Shaping a nanobody against an oyster START domain protein

One methionine stands out on our target, a START domain-containing protein from Crassostrea gigas. It sits in a loop, and the starting nanobody gathers both framework and CDR3 side chains around it. Every structure and outcome described here is a computed prediction rather than a laboratory measurement.

Target sequence: MICFFFWFQPDLRINRACTASAMLGLISPRDFVDLILVRETDECFSTNAISIEYPECPEVKDHVRGWNWSCGMICVKYPDDPNKCKLVSLIQPDIKGMLPKNVVESAIPGSMVEFFTKLEEALKKDGKISS

Starting nanobody: QVQLVESGGGSVQAGGSLRLSCAASGYTSSINMYGWFRQAPGKEREGVAALSTSGGSTYYADSVKGRFTVSLDNAKNTVYLQMNSLKPEDTALYYCAALTIYYGGYSLSGFEDYWGQGTQVTVSA

The two are predicted to dock like this:
Amino acid sequence: MICFFFWFQPDLRINRACTASAMLGLISPRDFVDLILVRETDECFSTNAISIEYPECPEVKDHVRGWNWSCGMICVKYPDDPNKCKLVSLIQPDIKGMLPKNVVESAIPGSMVEFFTKLEEALKKDGKISS
Amino acid sequence: QVQLVESGGGSVQAGGSLRLSCAASGYTSSINMYGWFRQAPGKEREGVAALSTSGGSTYYADSVKGRFTVSLDNAKNTVYLQMNSLKPEDTALYYCAALTIYYGGYSLSGFEDYWGQGTQVTVSA
């Protein structure tokens, strides 16, 4: 998945993330070059991202360069319970290429529910959250 | 895991009709698109028709528009290809395919595709 990254600061990096092809090559692999900022305040802990053009990671002919508009994951702290948080995802991808936009967009809600379900299960298995 | 099983192939004279079926089983709720592909002898596999599972949008190769219809029976998890006005050039091994689109916490994670074994369609002059 992650093909390249560069650290400017402990909390600031650039990632190139890749996907594989599908449907016998009819669906080209994608890559995304994202600037990622990690922040913590008294109210929240967040990973904040947006795609950028980065000269040292140019487009390659075998990949469709996607674009993430402002996105990230935010862990919102509960002021009256330090053992709880609310986890929020903001996702605004443009995966480009030939897939119809309505198909791409319609896949988001179900896929996000599945992502959070699997995340919760993994965290419980690792003992990071209670049941 | 998703499994796809095609059926309904056979031999027919030009101008005839056939209906192909593709029964999907396993974790089918994750499927975002179904597609029909075909491969004639000595040729590469090509897309024929596709259907979105949300909204029911359909897509067709130019060579089959107006003759072929793709549809989905959600209750049976079965995709159909109704092939009318068949021509000898439609002779091929027909494959059912399915696509799942995965997102992570803030971005695309990837794609997964699934394929059936194929069903033969032969159209004689």

Numbering runs sequentially along each chain, not by an antibody scheme, so that methionine is target M23. Target residues are always called such; all others are the binder's. Each mutant is compared with the parent sequence, the best design so far.

What should we expect from G104F, at a CDR3 glycine that brushes target I91, M112 and F115? Binding is likely impaired relative to the parent sequence. The new ring rests against target F115, but that apparently does not repay the loss of glycine's compactness or backbone freedom.

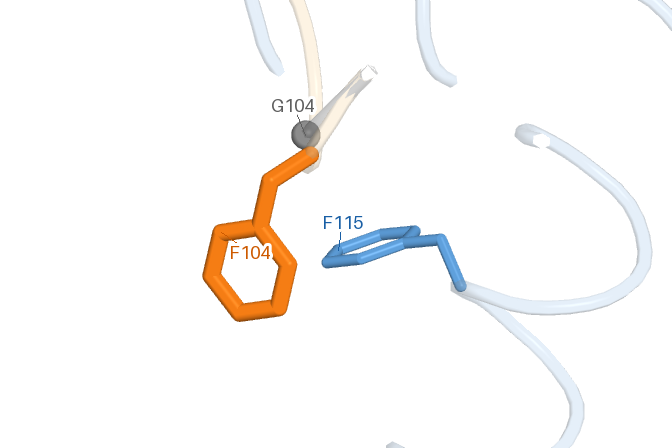
G104F beside target F115, with the old residue gray, the new one orange and target residues blue. Here and below, any dashes link polar atoms that lie close in one sampled model; the text follows the consensus of the predictions, so the two can differ.

T53 in CDR2 has no lasting contact, while L108 in CDR3 lies against target T19, R30, F32 and I95. Does T53R/L108P improve binding, or is it a liability? It improves predicted binding and becomes the parent sequence. R53 grazes target V103, S106 and A107, and P108 settles against target F32, P93 and I95. Arginine's reach or proline's stiffening of the loop could help, but this mutant cannot separate them.

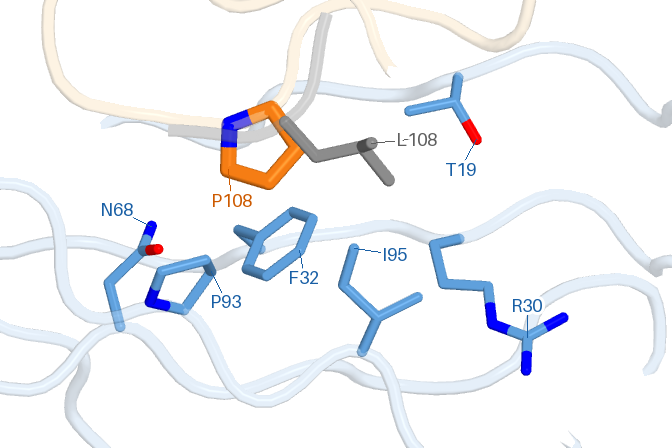
L108P among target T19, R30, F32, P93 and I95.

G110 in CDR3 only skims target T19. Does the G110D mutant bind less well than the parent sequence? Yes, far less well by prediction, and it cannot be placed reliably on the target. Perhaps the loop has no room here for a charged side chain.

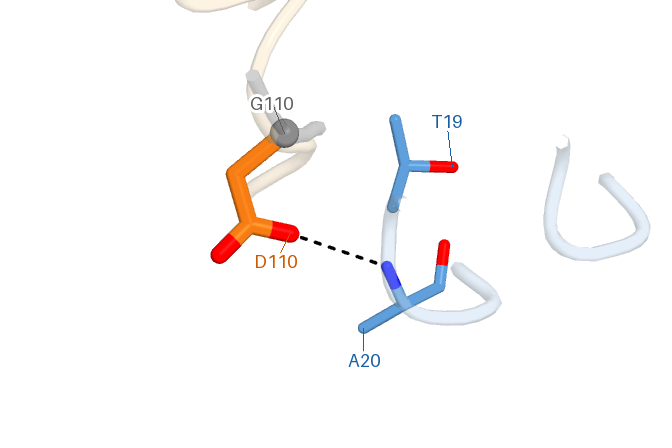
G110D near target T19 and A20.

N32 in CDR1 lightly meets target L99, V103, V104 and A107. How should N32M compare with the parent sequence? Binding is likely much impaired. Methionine presses against target L99, V104 and A107, but I101 loses target V104 and Y106 loses target T47. The longer side chain may gain its contacts at CDR3's expense.

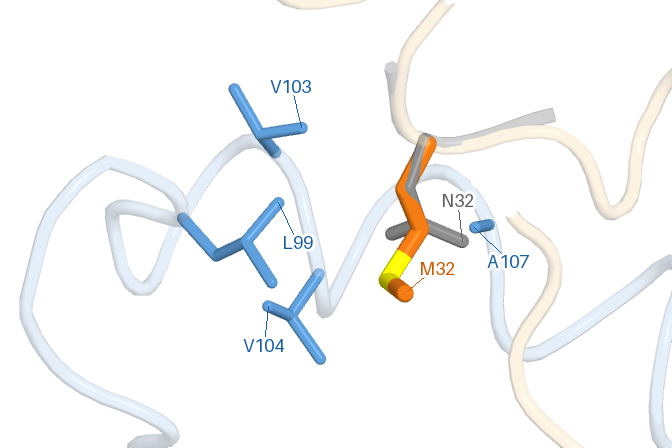
N32M with target L99, V103, V104 and A107.

In CDR3, Y102 has no consistent partner and S107 hydrogen-bonds to target N68. Is Y102H/S107T a help or a liability? It is a large predicted liability. T107 keeps the bond and H102 just reaches target S111 and E114, while M33 loses target L26, I27 and M98. Either mutation could be responsible.

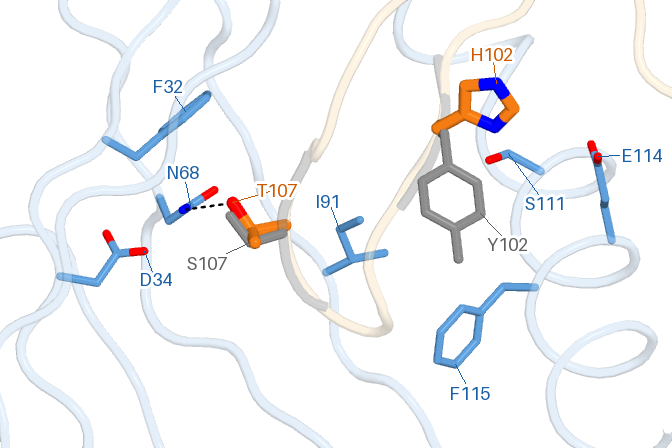
Y102H/S107T with target F32, N68, S111, E114 and F115.

Does N32D/F111Y weaken binding, by changing that CDR1 asparagine and the CDR3 ring lodged among target T19, A22, I27, I95 and L99? Yes, modelled binding is far weaker. D32 meets target A107, and Y111 keeps the ring's partners and adds target A20. Both mutations bring more polarity into greasy surroundings, a plausible cost that we cannot apportion here.

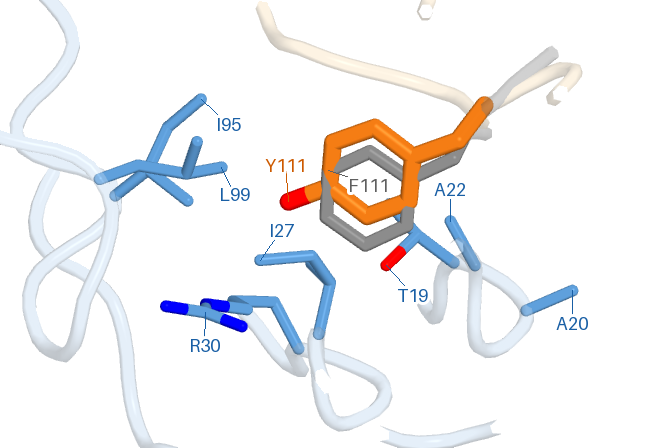
F111Y among target T19, A20, A22, I27, I95 and L99.

What is the outlook for R53I, given that the arginine only grazes target V103, S106 and A107? Binding is likely far poorer than the parent sequence's. Isoleucine finds no lasting contact, and M33 trades target L26, I27 and M98 for target V103. A long, polar side chain here may help set how the nanobody sits.

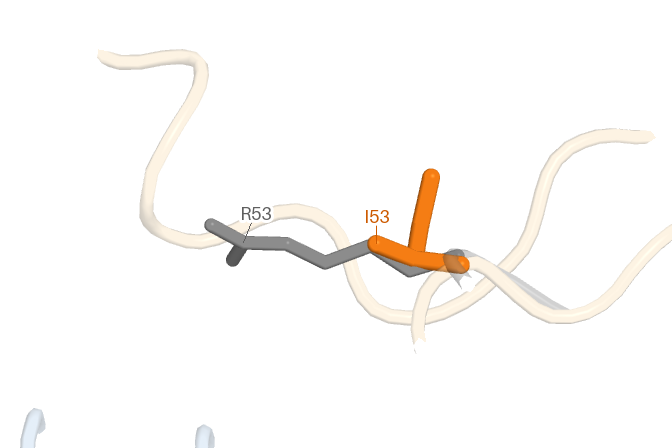
R53I, with the old binder overlaid on the new pose and no target residue close enough to draw.

S57 in CDR2 rests on target M98. Does S57I strengthen binding or undermine it? It strengthens predicted binding and joins T53R/L108P in the parent sequence. Isoleucine spans target M98 and P100, nonpolar side chains that probably suit it better than they suit serine. Elsewhere, R53 settles against target A107 and the Q1 backbone hydrogen-bonds to target E114, although S107 loses its bond to target N68.

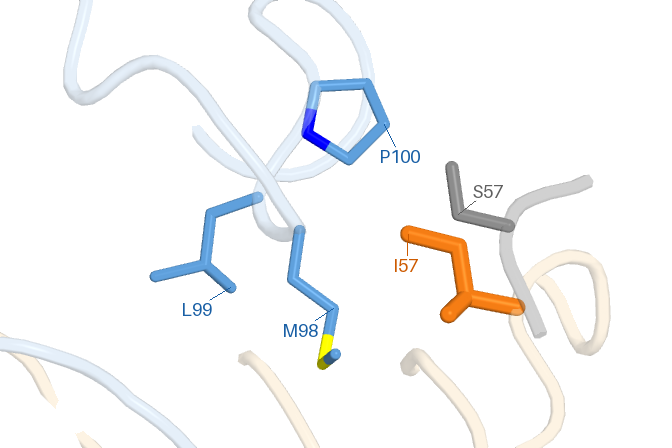
S57I beside target M98, L99 and P100.

In CDR3, S107 now merely brushes target N68, as G110 does target T19. Is S107P/G110R a weaker binder than the parent sequence? Yes, it is predicted to be far weaker, with no trustworthy pose. Both replacements of G110 have now accompanied large losses, suggesting a need for glycine, though proline could also distort the loop.

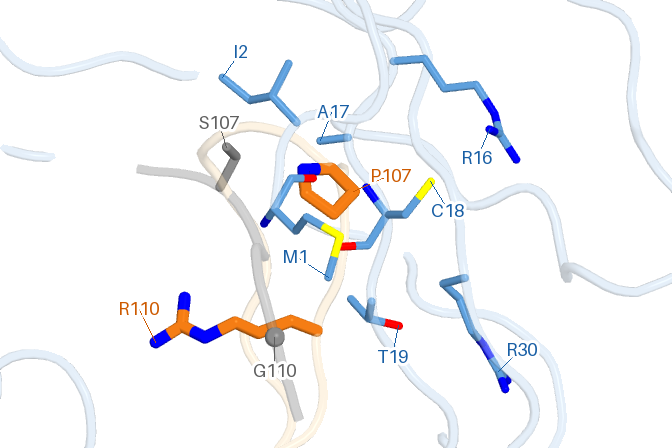
S107P/G110R overlaid on the earlier design's pose, near target M1, C18, T19 and R30.

What would you expect of S29A, at a CDR1 serine in faint contact with target A107 and G110? Binding is likely comparable, and the parent sequence stays. Alanine keeps the same light contacts, so the hydroxyl seems to contribute little.

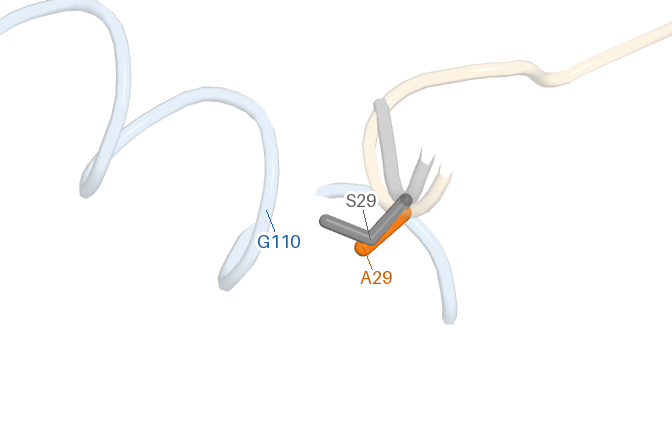
S29A next to target G110.

R53 now leans on target V103 and A107 and hydrogen-bonds to target S106, while Y106 in CDR3 covers target T47, A49, C71 and G72. Is R53V/Y106S an improvement or a liability? The prediction makes it a severe liability, and no dependable pose emerges. Valine cannot make arginine's hydrogen bond, and serine cannot cover those strands as a ring does; either loss might suffice.

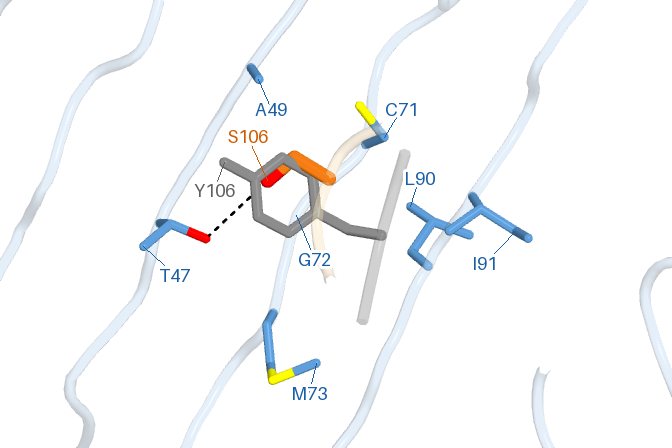
Y106S facing target T47, A49, C71 and G72.

Within CDR3, A98 skirts target M23, and F111 nestles among target T19, A22, I27, R30, I95 and L99. Does A98F/F111L bind less well? Yes, computed binding falls steeply, and the mutant's placement is uncertain. Added bulk at 98 could crowd the loop's base, or leucine could underfill the ring's pocket.

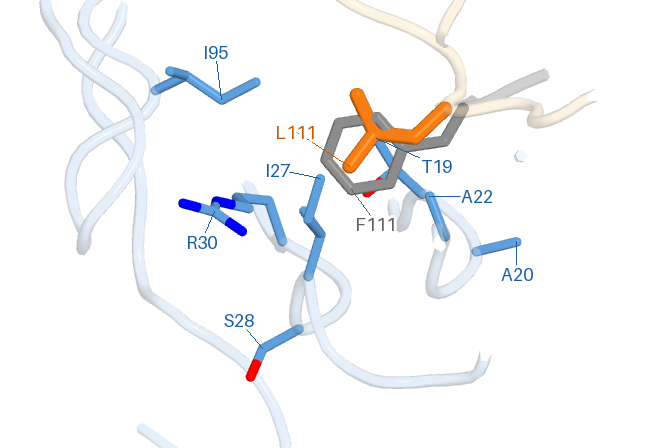
F111L among target T19, A22, I27, R30 and I95.

Y34 in CDR1 makes only glancing contact with target M23. Where should Y34L stand relative to the parent sequence? Its binding is likely impaired. Leucine has no persistent partner, and R53 loses target A107. The tyrosine may brace the binder's own loops, though the contacts alone do not establish that.

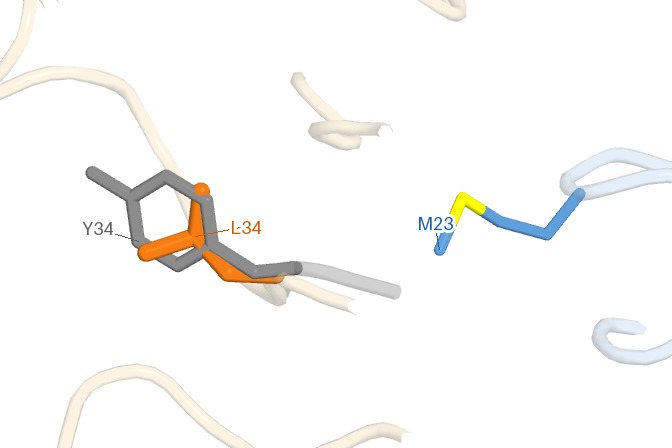
Y34L near target M23.

Does N32S/R53L help or hurt, replacing the asparagine near target L99, V103, V104 and A107 and the arginine bonded to target S106? It hurts predicted binding badly. S32 no longer reaches target V104, L53 only skims target V103, and Q1 loses its bond to target E114. This echoes R53I, but serine may share the blame.

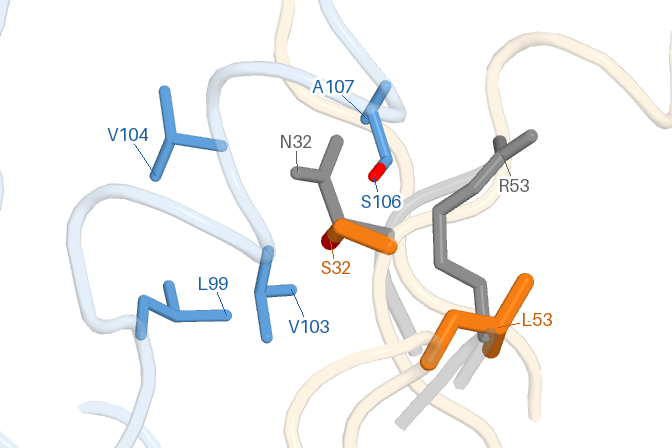
N32S/R53L with target L99, V103, V104, S106 and A107.

Does N32D alone, at that same lightly engaged CDR1 position, bind less well than the parent sequence? Yes, much less well in the prediction. Aspartate contacts target A107, while Q1, S30 and M33 lose target E114, S111 and M98, respectively. Since size hardly changes, charge beside a nonpolar surface is the probable cost. This mutation could also explain the N32D/F111Y result, leaving F111Y unresolved.

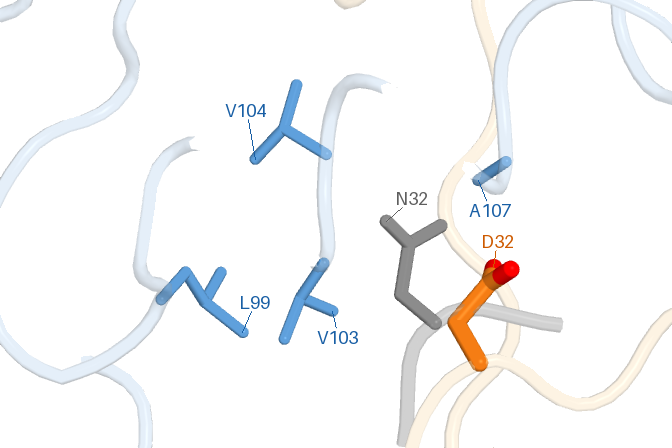
N32D with target L99, V103, V104 and A107.

I31 in CDR1 just reaches target A107, and F111 occupies its pocket between target I27, I95 and their neighbours. What is the forecast for I31Y/F111V? Binding is likely greatly impaired, with no reliable pose to inspect. Both mutants with a smaller residue at 111 fare badly, which suggests the ring matters, although neither isolates it.

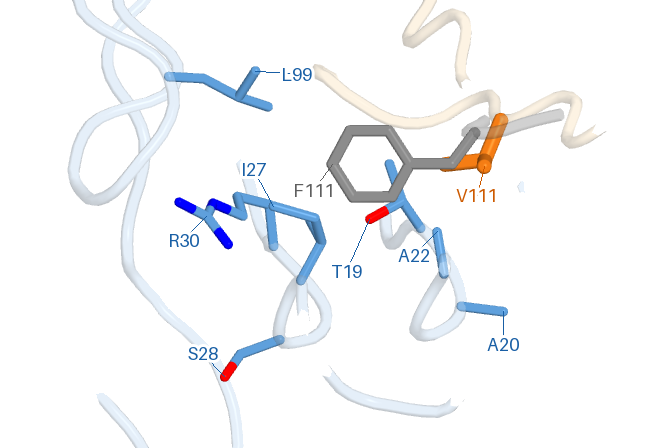
F111V overlaid on the earlier design's pose, among target T19, A22, I27, R30 and L99.

S30 in CDR1 sits against target G110 and S111. Is S30T a gain or a liability? Neither; it is predicted to be neutral and is not carried forward. Threonine keeps those contacts, so its extra methyl seems tolerated, although Y103 loses target P93.

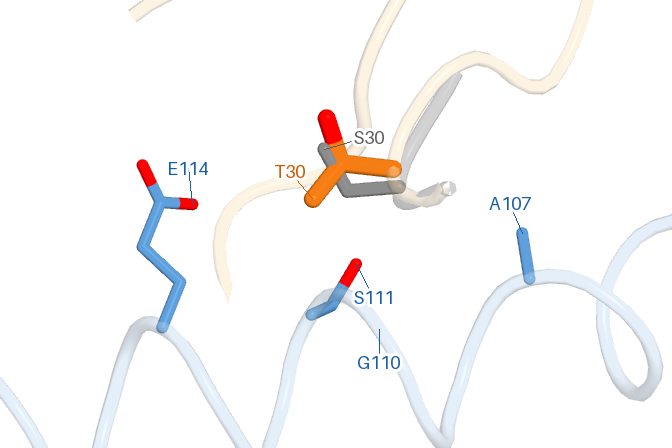
S30T beside target A107, G110, S111 and E114.

S52 in CDR2 lies against target V103. Does S52R bind less well than the parent sequence? Yes, predicted binding is weaker. Arginine contacts target P100 and V103 and hydrogen-bonds to the backbone of target M98, yet R53 loses target A107. Adjacent arginines may crowd or repel each other.

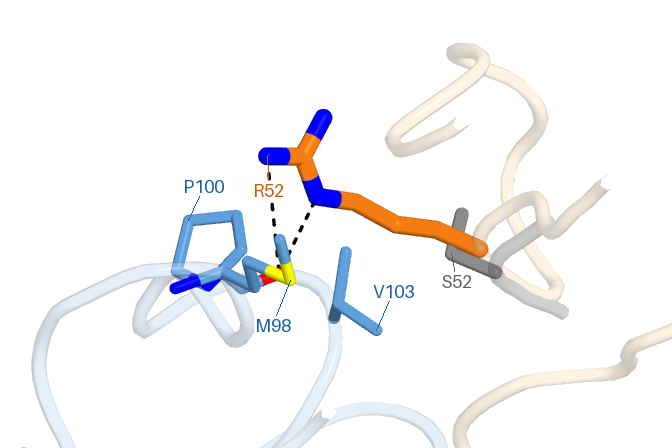
S52R with target M98, P100 and V103.

The best design overall is T53R/S57I/L108P, which has a confidently modelled interface and is predicted to bind far better than the starting nanobody.

Final sequence: QVQLVESGGGSVQAGGSLRLSCAASGYTSSINMYGWFRQAPGKEREGVAALSRSGGITYYADSVKGRFTVSLDNAKNTVYLQMNSLKPEDTALYYCAALTIYYGGYSPSGFEDYWGQGTQVTVSA

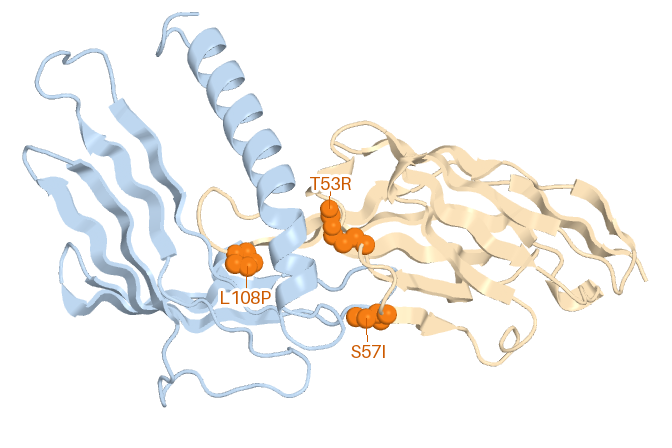
The whole final complex, target pale blue and binder pale orange, with the side chains of R53, I57 and P108 as orange spheres.

So what does this target want? The predictions favor a largely nonpolar CDR3 surface: F111 between the target's loops, Y106 across its strands, Y103 against target I91, P93 and I108, and P108 by target F32, though that proline is never tested alone. M33, F37, A97, L99 and D113 enclose target M23. In CDR2, they favor a hydrophobic side chain at 57 for target M98 and P100, and arginine at 53 to reach target S106, with a small serine at 52.

They also favor keeping glycine at 104 and 110, asparagine at 32 and tyrosine at 34, while tolerating conservative mutations at 29 and 30. They discourage negative charge or extra length at 32, aliphatic replacements at 53 and, on the evidence of paired mutations only, shrinking the rings at 106 and 111. Extra local contact is a poor guide here, since several mutants touch more of the target at the mutated position and are still predicted to bind less well.